# Mutating a minibinder against a Sphingomonas DUF6894 protein

The target is a DUF6894 domain-containing protein from Sphingomonas, and the sequence used may cover only one domain of it.

Target sequence: MPRFYFDLYNGLGLTKDEEGQAAPDEGAARDLAIESIRSLLGDEVQGGELDLRGRVEIKRDTGEVVMQVRFDEAVSVRLPEESRHH

Starting design, a 94-residue minibinder: MRRELLERLAEWIDENDEERVIRIVAEIGGRDAFRAVERLLRRLIEKYLPDDDDAKERLYDLIERMRESPPGFRIAFIRIFFRYFREYLIEALQ

Here is the predicted structure of the unmutated complex.
Amino acid sequence: MPRFYFDLYNGLGLTKDEEGQAAPDEGAARDLAIESIRSLLGDEVQGGELDLRGRVEIKRDTGEVVMQVRFDEAVSVRLPEESRHH
Amino acid sequence: MRRELLERLAEWIDENDEERVIRIVAEIGGRDAFRAVERLLRRLIEKYLPDDDDAKERLYDLIERMRESPPGFRIAFIRIFFRYFREYLIEALQ
Repeated sequence: MPRFYFDLYNGLGLTKDEEGQAAPDEGAARDLAIESIRSLLGDEVQGGELDLRGRVEIKRDTGEVVMQVRFDEAVSVRLPEESRHH
Repeated sequence: MRRELLERLAEWIDENDEERVIRIVAEIGGRDAFRAVERLLRRLIEKYLPDDDDAKERLYDLIERMRESPPGFRIAFIRIFFRYFREYLIEALQ
């Protein structure tokens, strides 16, 4: 299985993944990133804060960035309707 | 008095244990370093919050989610762990 590296950018800055994780393909790596972002955001919300300005960069062992997953892509946010013309 | 001293102890543990744990993960790395950290975090829960079932459930779940997440998420989850741990510990001393 290919090995993917997940670098996290958030309010703490950059946290590099020096270890990597095996996943069958880029889709599976993306799903893992999304699940992990959602898990992290859920705990931040428990502290009264939701900060969507982060992202994960998914890399191969060559250093090639194969995709990014932004925090705001990992969740759906619905706000009160601004107006409803009617 | 006693409450104040225990709160200062909690802050001391948080400052020292959190930083040490983060350093182990950041500088040593790897599965063995994380397993050592995981064991340390579980020991903290049982030592300081043995009778708080709500705290234990949340903190153990957080450890499991760290374990299932990519290594790049570990430091972020560890800081969240110590935020909850401090909150529960202060609450237990009151």

All structures here are computed, as is every verdict on whether a mutation strengthens, weakens or maintains binding; nothing is measured.

The binder meets the target mainly through its fifth helix. Binder F73 nestles among target L8, S36, I37, L40 and V56, while A76, F77 and I80 gather around target L40. Farther along, binder R83 and Y84 hydrogen-bond to target D43, which also forms a salt bridge with R65 from the binder's fourth helix. At the other end, binder P70 rests against target F6 and L32, and binder G30, R31, P71 and R74 meet a target loop around E19.

## Candidate 1: A to M at position 55 and L to I at position 62

This double mutant is predicted to bind the target more tightly than the starting design. Both positions lie in the binder's fourth helix. Position 55 makes no lasting target contact as either residue, whereas I62 settles against target D43, which L62 only grazes.

Binder R65 trades its hydrogen bonds to target S39 for close contact with S39 and D43, I80 reaches target E44, and R31 loses its backbone hydrogen bond to target E19. A snugger fit around D43 could explain the gain, but neither mutation is tested separately. Both carry forward in the best design so far.

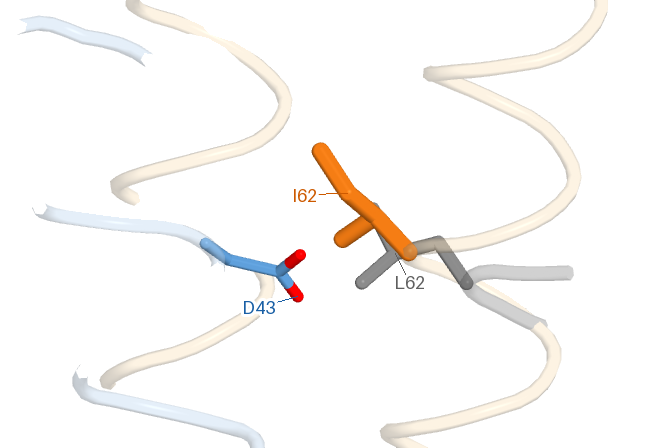
L to I at position 62 beside target D43, with the old side chain gray, the new one orange and target residues blue. Throughout, dashed lines are the polar contacts of just the one model drawn; only those that persist from model to model count as bonds in the text.

## Candidate 2: F to V at position 85

With this mutation, predicted binding comes out about equal to that of the best design so far. Neither side chain at this fifth-helix position engages the target steadily, which probably explains why the ring is dispensable. The mutation is not kept.

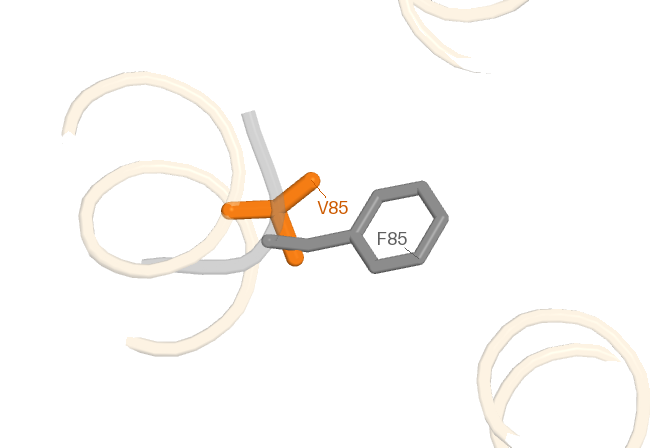
F to V at position 85, with no target residue near enough to draw.

## Candidate 3: A to Q at position 76 and Y to S at position 84

Modelled with the target, this variant appears to be a far weaker binder than the best design so far. In the fifth helix, Q76 retains alanine's contact with target L40, reaches L8 and hydrogen-bonds to N10. Y84, which by now hydrogen-bonds to the backbone of target D43 and G47 and lies against Q46 and G47, gives way to a serine with no stable contact. Binder I62 and R65 also loosen against D43, and I75 leaves target T15.

Losing tyrosine's reach is a plausible cause, though glutamine may also crowd a tight spot. Both mutations are dropped.

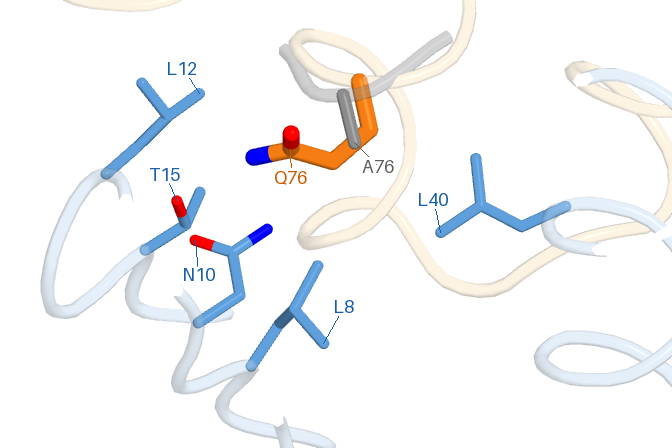
A to Q at position 76, with target L8, N10, L12, T15 and L40.

## Candidate 4: G to K at position 72

Affinity is expected to fall sharply with this mutation. G72, early in the binder's fifth helix, lightly brushes target F6, L8, T15, K16 and D17. With lysine, no reliable bound arrangement emerges, so there are no new contacts to read. A long, charged side chain probably cannot fit in such close quarters, and glycine stays.

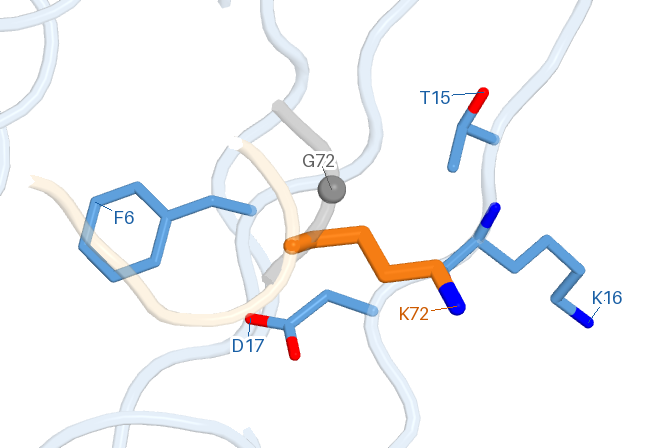
G to K at position 72, with target F6, T15, K16 and D17.

## Candidate 5: E to N at position 68

This variant is predicted to associate less readily than the best design so far. Both residues only skim target L32 from the end of the fourth helix, although binder R65 sits less closely against target D43. The contacts at 68 do not explain the decline; asparagine's poorer helix propensity might. The mutation is discarded.

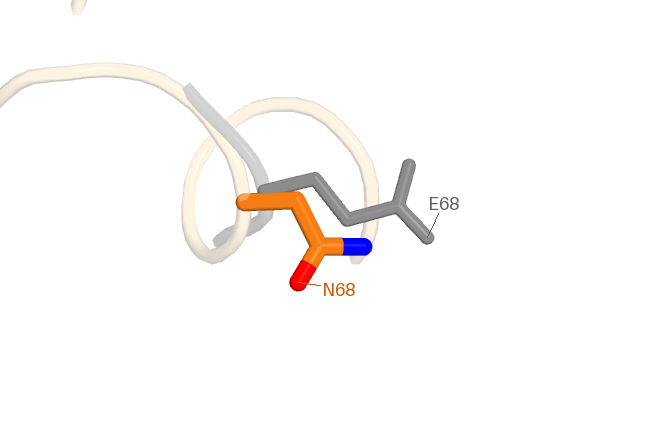
E to N at position 68, with no target residue within drawing range.

## Candidate 6: P to Y at position 71

Taken alone, this mutation leaves predicted binding weaker than in the best design so far. P71 opens the fifth helix against target D17 and E19. Tyrosine keeps those neighbors and adds E18, but binder I62 and R65 ease away from target D43, and R65 from S39. Proline's rigid ring suits the start of a helix and may position the binder in a way that extra surface cannot replace. P71 remains.

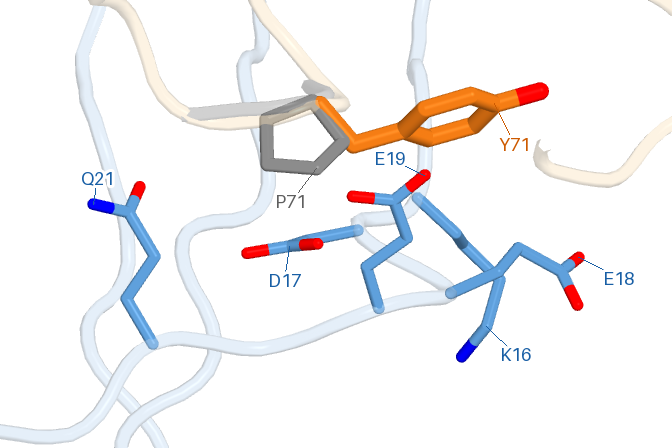
P to Y at position 71, with target K16, D17, E18, E19 and Q21.

## Candidate 7: E to K at position 68

With lysine here, computed binding roughly matches the best design so far. Like glutamate, it makes only glancing contact with target L32. Reversing the charge is tolerated where asparagine is not, suggesting that a helix-friendly side chain matters more than its charge. E68 is retained.

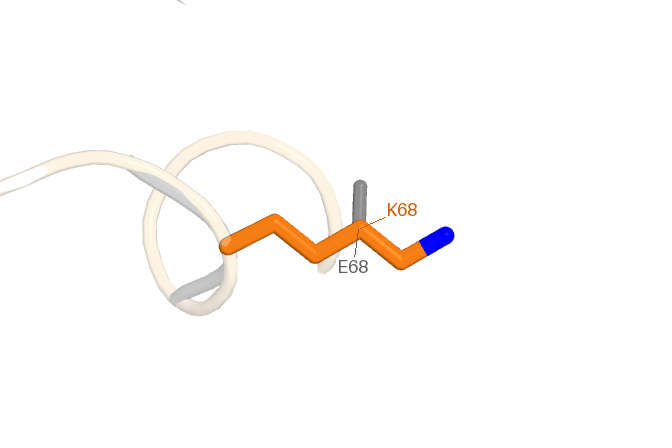
E to K at position 68, with no target residue close enough to appear.

## Candidate 8: R to K at position 31 and Y to H at position 84

In the modelled complex, this variant seems much the same as the best design so far. K31, in the third helix, stays positive and only grazes target E19, as arginine does. H84 keeps the hydrogen bond to the backbone of target D43 and the contact with Q46, while giving up G47. A smaller hydrogen-bonding ring can apparently do much of tyrosine's job, at least in this pairing. Neither mutation is adopted.

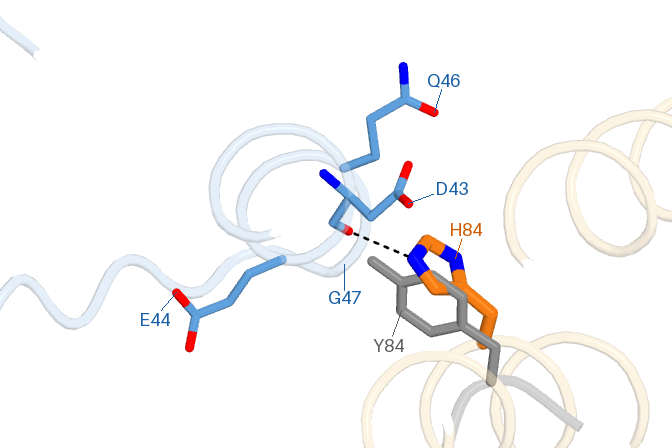
Y to H at position 84, with target D43, E44, Q46 and G47.

## Candidate 9: G to N at position 30 and I to Y at position 62

With these mutations together, affinity is expected to drop far below that of the best design so far. Beforehand, G30 sits in a binder loop just within reach of target E19, and I62 leans on target D43. Afterward, the binder has no dependable placement. Tyrosine may be too bulky beside D43, or the loop may need glycine's flexibility; the pair cannot distinguish these. Both are set aside.

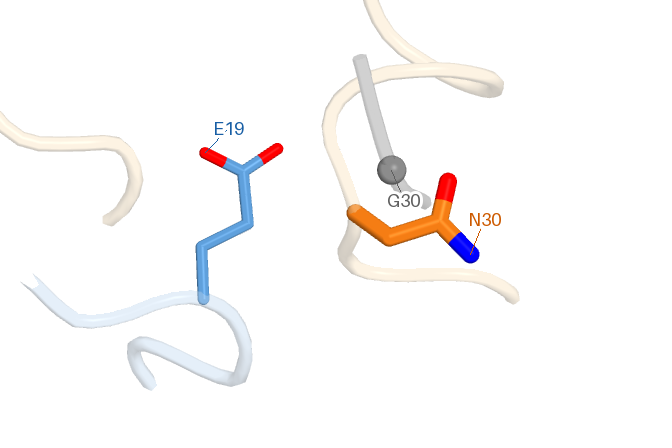
G to N at position 30, with target E19.

## Candidate 10: G to M at position 30

The target is predicted to take up this variant less readily than the best design so far. Methionine is as marginal to target E19 as glycine, so contacts offer no explanation. The loop may favor a backbone shape that glycine adopts most easily, which would also fit candidate 9. G30 stays.

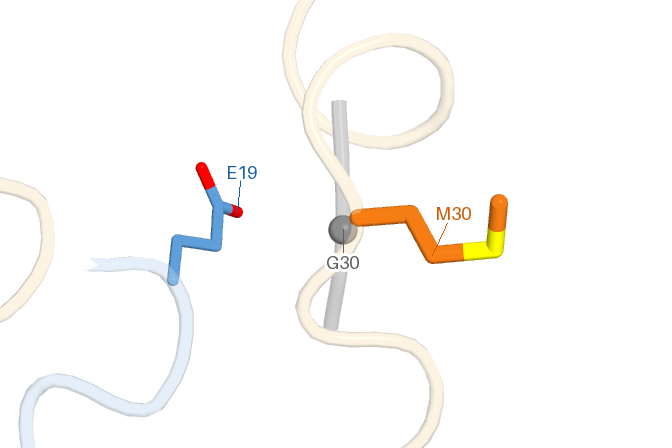
G to M at position 30, with target E19.

## Candidate 11: R to Y at position 65

On its own, this mutation is expected to make binding much weaker than in the best design so far. Tyrosine still lies against target S39 and D43 but cannot form arginine's salt bridge with D43. Binder S69 gains a hydrogen bond to target S36, while I75 loses target T15. The missing charge pair is the likely cost, and R65 is kept.

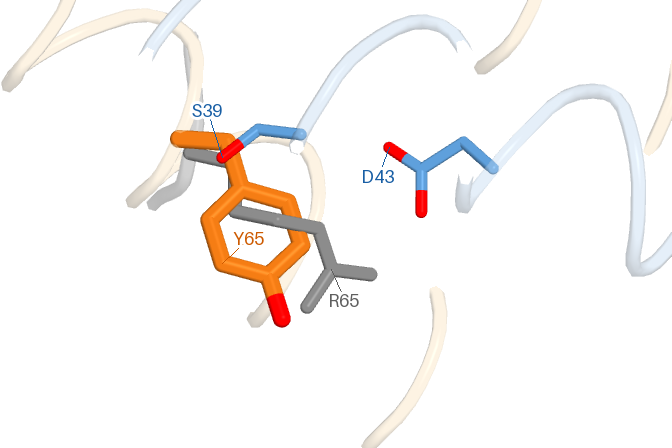
R to Y at position 65, with target S39 and D43.

## Candidate 12: R to M at position 65

With methionine, modelled binding comes out far weaker than for the best design so far. This flexible side chain also preserves contact with target S39 and D43 without the salt bridge, and binder I62 slips off D43. Differently shaped neutral replacements fare alike, which points to the positive charge as what matters. Arginine again stays.

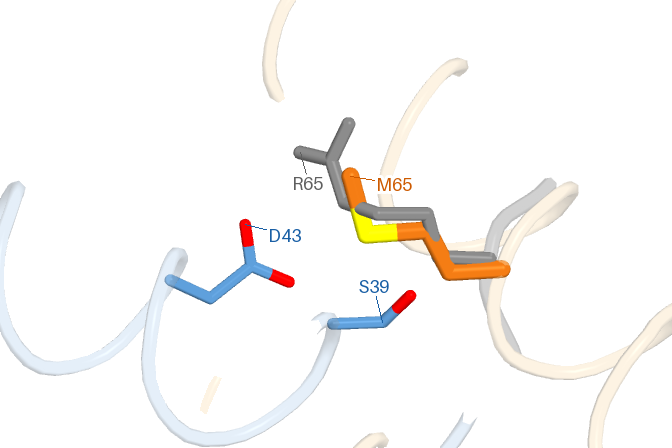
R to M at position 65, with target S39 and D43.

## Candidate 13: F to I at position 77

Modelled in complex, this variant looks a much poorer binder than the best design so far. From the fifth helix, F77 covers target S39 and L40, whereas isoleucine scarcely reaches L40. Binder P70 picks up target S36, but I62 loses D43 and R65 loses S39. Being hydrophobic is seemingly not enough: the ring's size and flat face probably fill this space. The mutation is not carried forward.

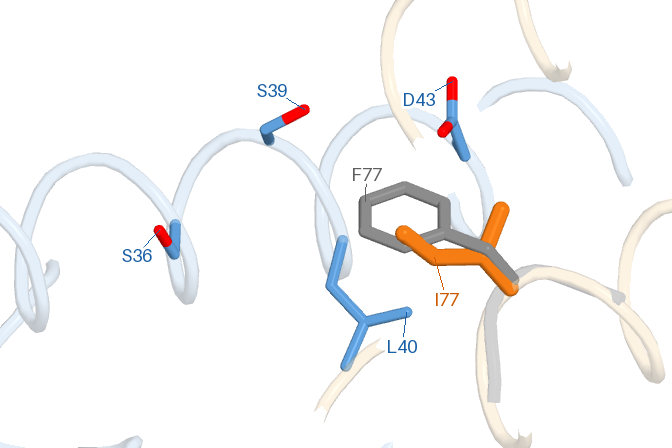
F to I at position 77, with target S36, S39, L40 and D43.

## Candidate 14: G to S at position 72

Given this mutation, computed affinity rises above that of the best design so far. Where glycine only brushes the target, serine hydrogen-bonds to the backbone of F6 and fits against T15 and D17. Binder I62 and I75 lose their contacts with target D43 and T15, respectively. The space that apparently excludes lysine seems to suit a small hydroxyl-bearing side chain. S72 joins M55 and I62 in the best design so far.

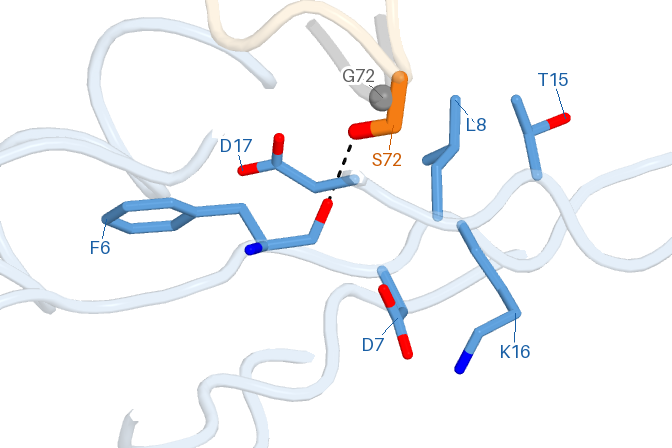
G to S at position 72, with target F6, D7, L8, T15, K16 and D17.

## Candidate 15: R to Y at position 74

This variant is predicted to associate more readily than the best design so far. R74, in the fifth helix, forms a salt bridge with target E19, while tyrosine has no persistent target contact. Binder R31 takes over, making a salt bridge and a backbone hydrogen bond with E19 and a hydrogen bond with target Q21. Binder P71 draws back from D17 and E19.

The benefit looks indirect: removing a competing arginine may free E19 for a better partner. Y74 is carried forward.

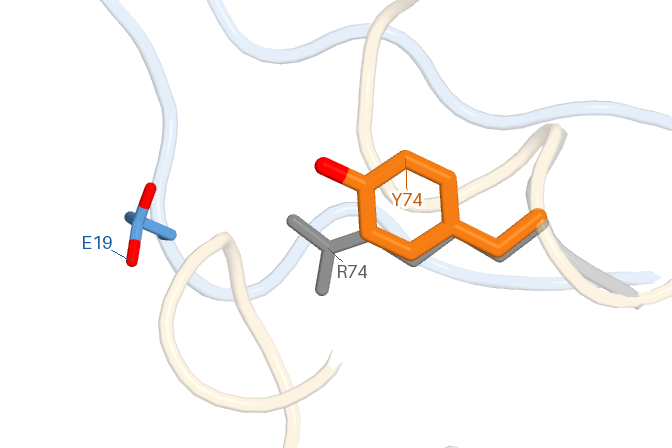
R to Y at position 74, with target E19.

## Candidate 16: S to A at position 69 and I to A at position 80

This double mutant is predicted to bind less tightly than the best design so far. Loop position 69 stays at the fringe of target S36 either way. In the fifth helix, I80 spans target L40, D43 and E44, but alanine only grazes D43, and binder R65 loosens there too. A gap left at 80 is the likelier cause, although it is not isolated. Neither mutation is kept.

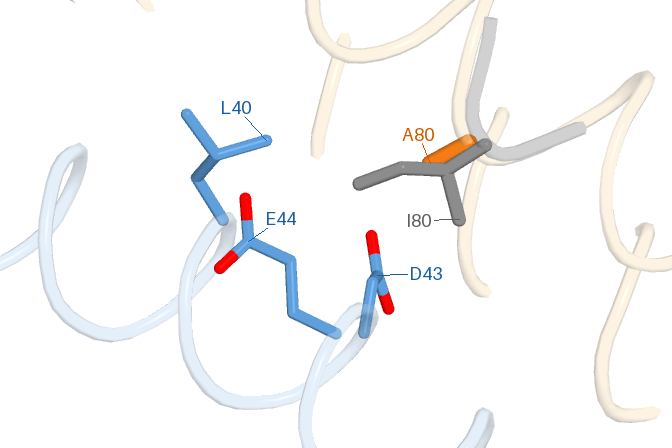
I to A at position 80, with target L40, D43 and E44.

## Candidate 17: P to N at position 71

With asparagine, predicted binding comes out weaker than for the best design so far. P71 now only skims target D17 and E19. N71 adds a hydrogen bond to D17, but binder R31 loses its salt bridge with E19. As with tyrosine, a local gain comes with a loss elsewhere, suggesting that proline serves mainly to hold the geometry. It stays.

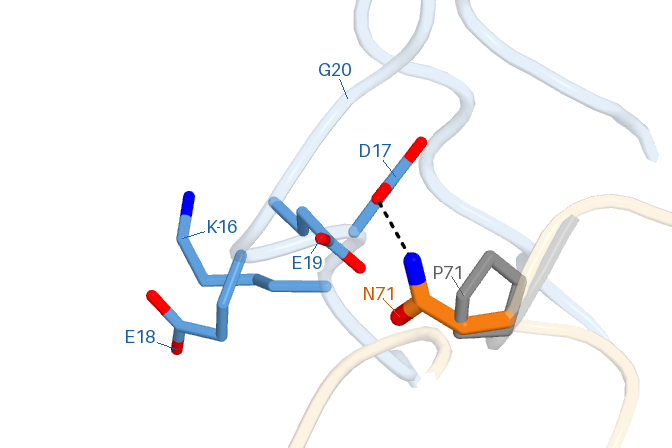
P to N at position 71, with target K16, D17, E18, E19 and G20.

## The final design

The best design overall is candidate 15, carrying M55, I62, S72 and Y74. It is predicted to bind far better than the starting design, with a confidently modelled interface in which I62 again rests against target D43.

Final sequence: MRRELLERLAEWIDENDEERVIRIVAEIGGRDAFRAVERLLRRLIEKYLPDDDDMKERLYDIIERMRESPPSFYIAFIRIFFRYFREYLIEALQ

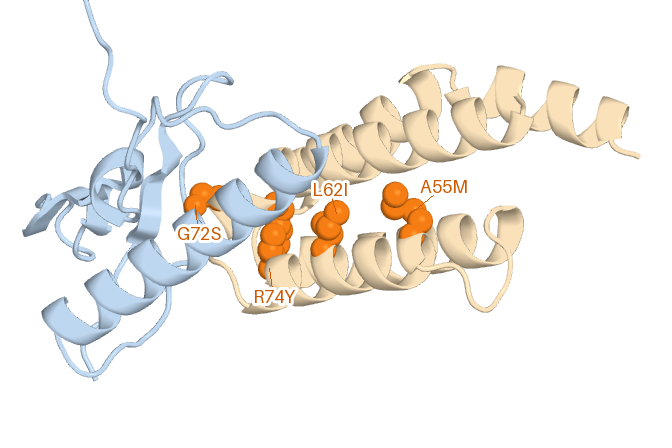
The whole final complex, with the target pale blue, the binder pale orange and side chains that differ from the start as orange spheres.

## What this target wants from a binder

The predictions favor a helix that covers the hydrophobic patch around target L40. Binder F73 occupies its center, though it is never varied, with A76, the ring of F77 and the bulk of I80 alongside. Binder P70 and R79, also untested, cover target F6 and L32, and target L12, respectively.

Around that core, the models favor specific polar partners: positively charged R65 for target D43, a small hydrogen-bonding S72 for the backbone of target F6, and tyrosine, or perhaps histidine, at 84 for the backbone of D43. Target E19 seems best served by binder R31, with tyrosine rather than arginine at 74. G30 and P71 appear worth keeping for backbone shape, while 85 accepts valine and 68 either charge.

The predictions argue against a long side chain at 72, a neutral one at 65, asparagine at 68 and shrinking 77. They also caution against shrinking 80 or stripping the ring from 84, although those changes appear only in pairs. An added contact is no guarantee of better predicted binding, especially when contacts elsewhere loosen.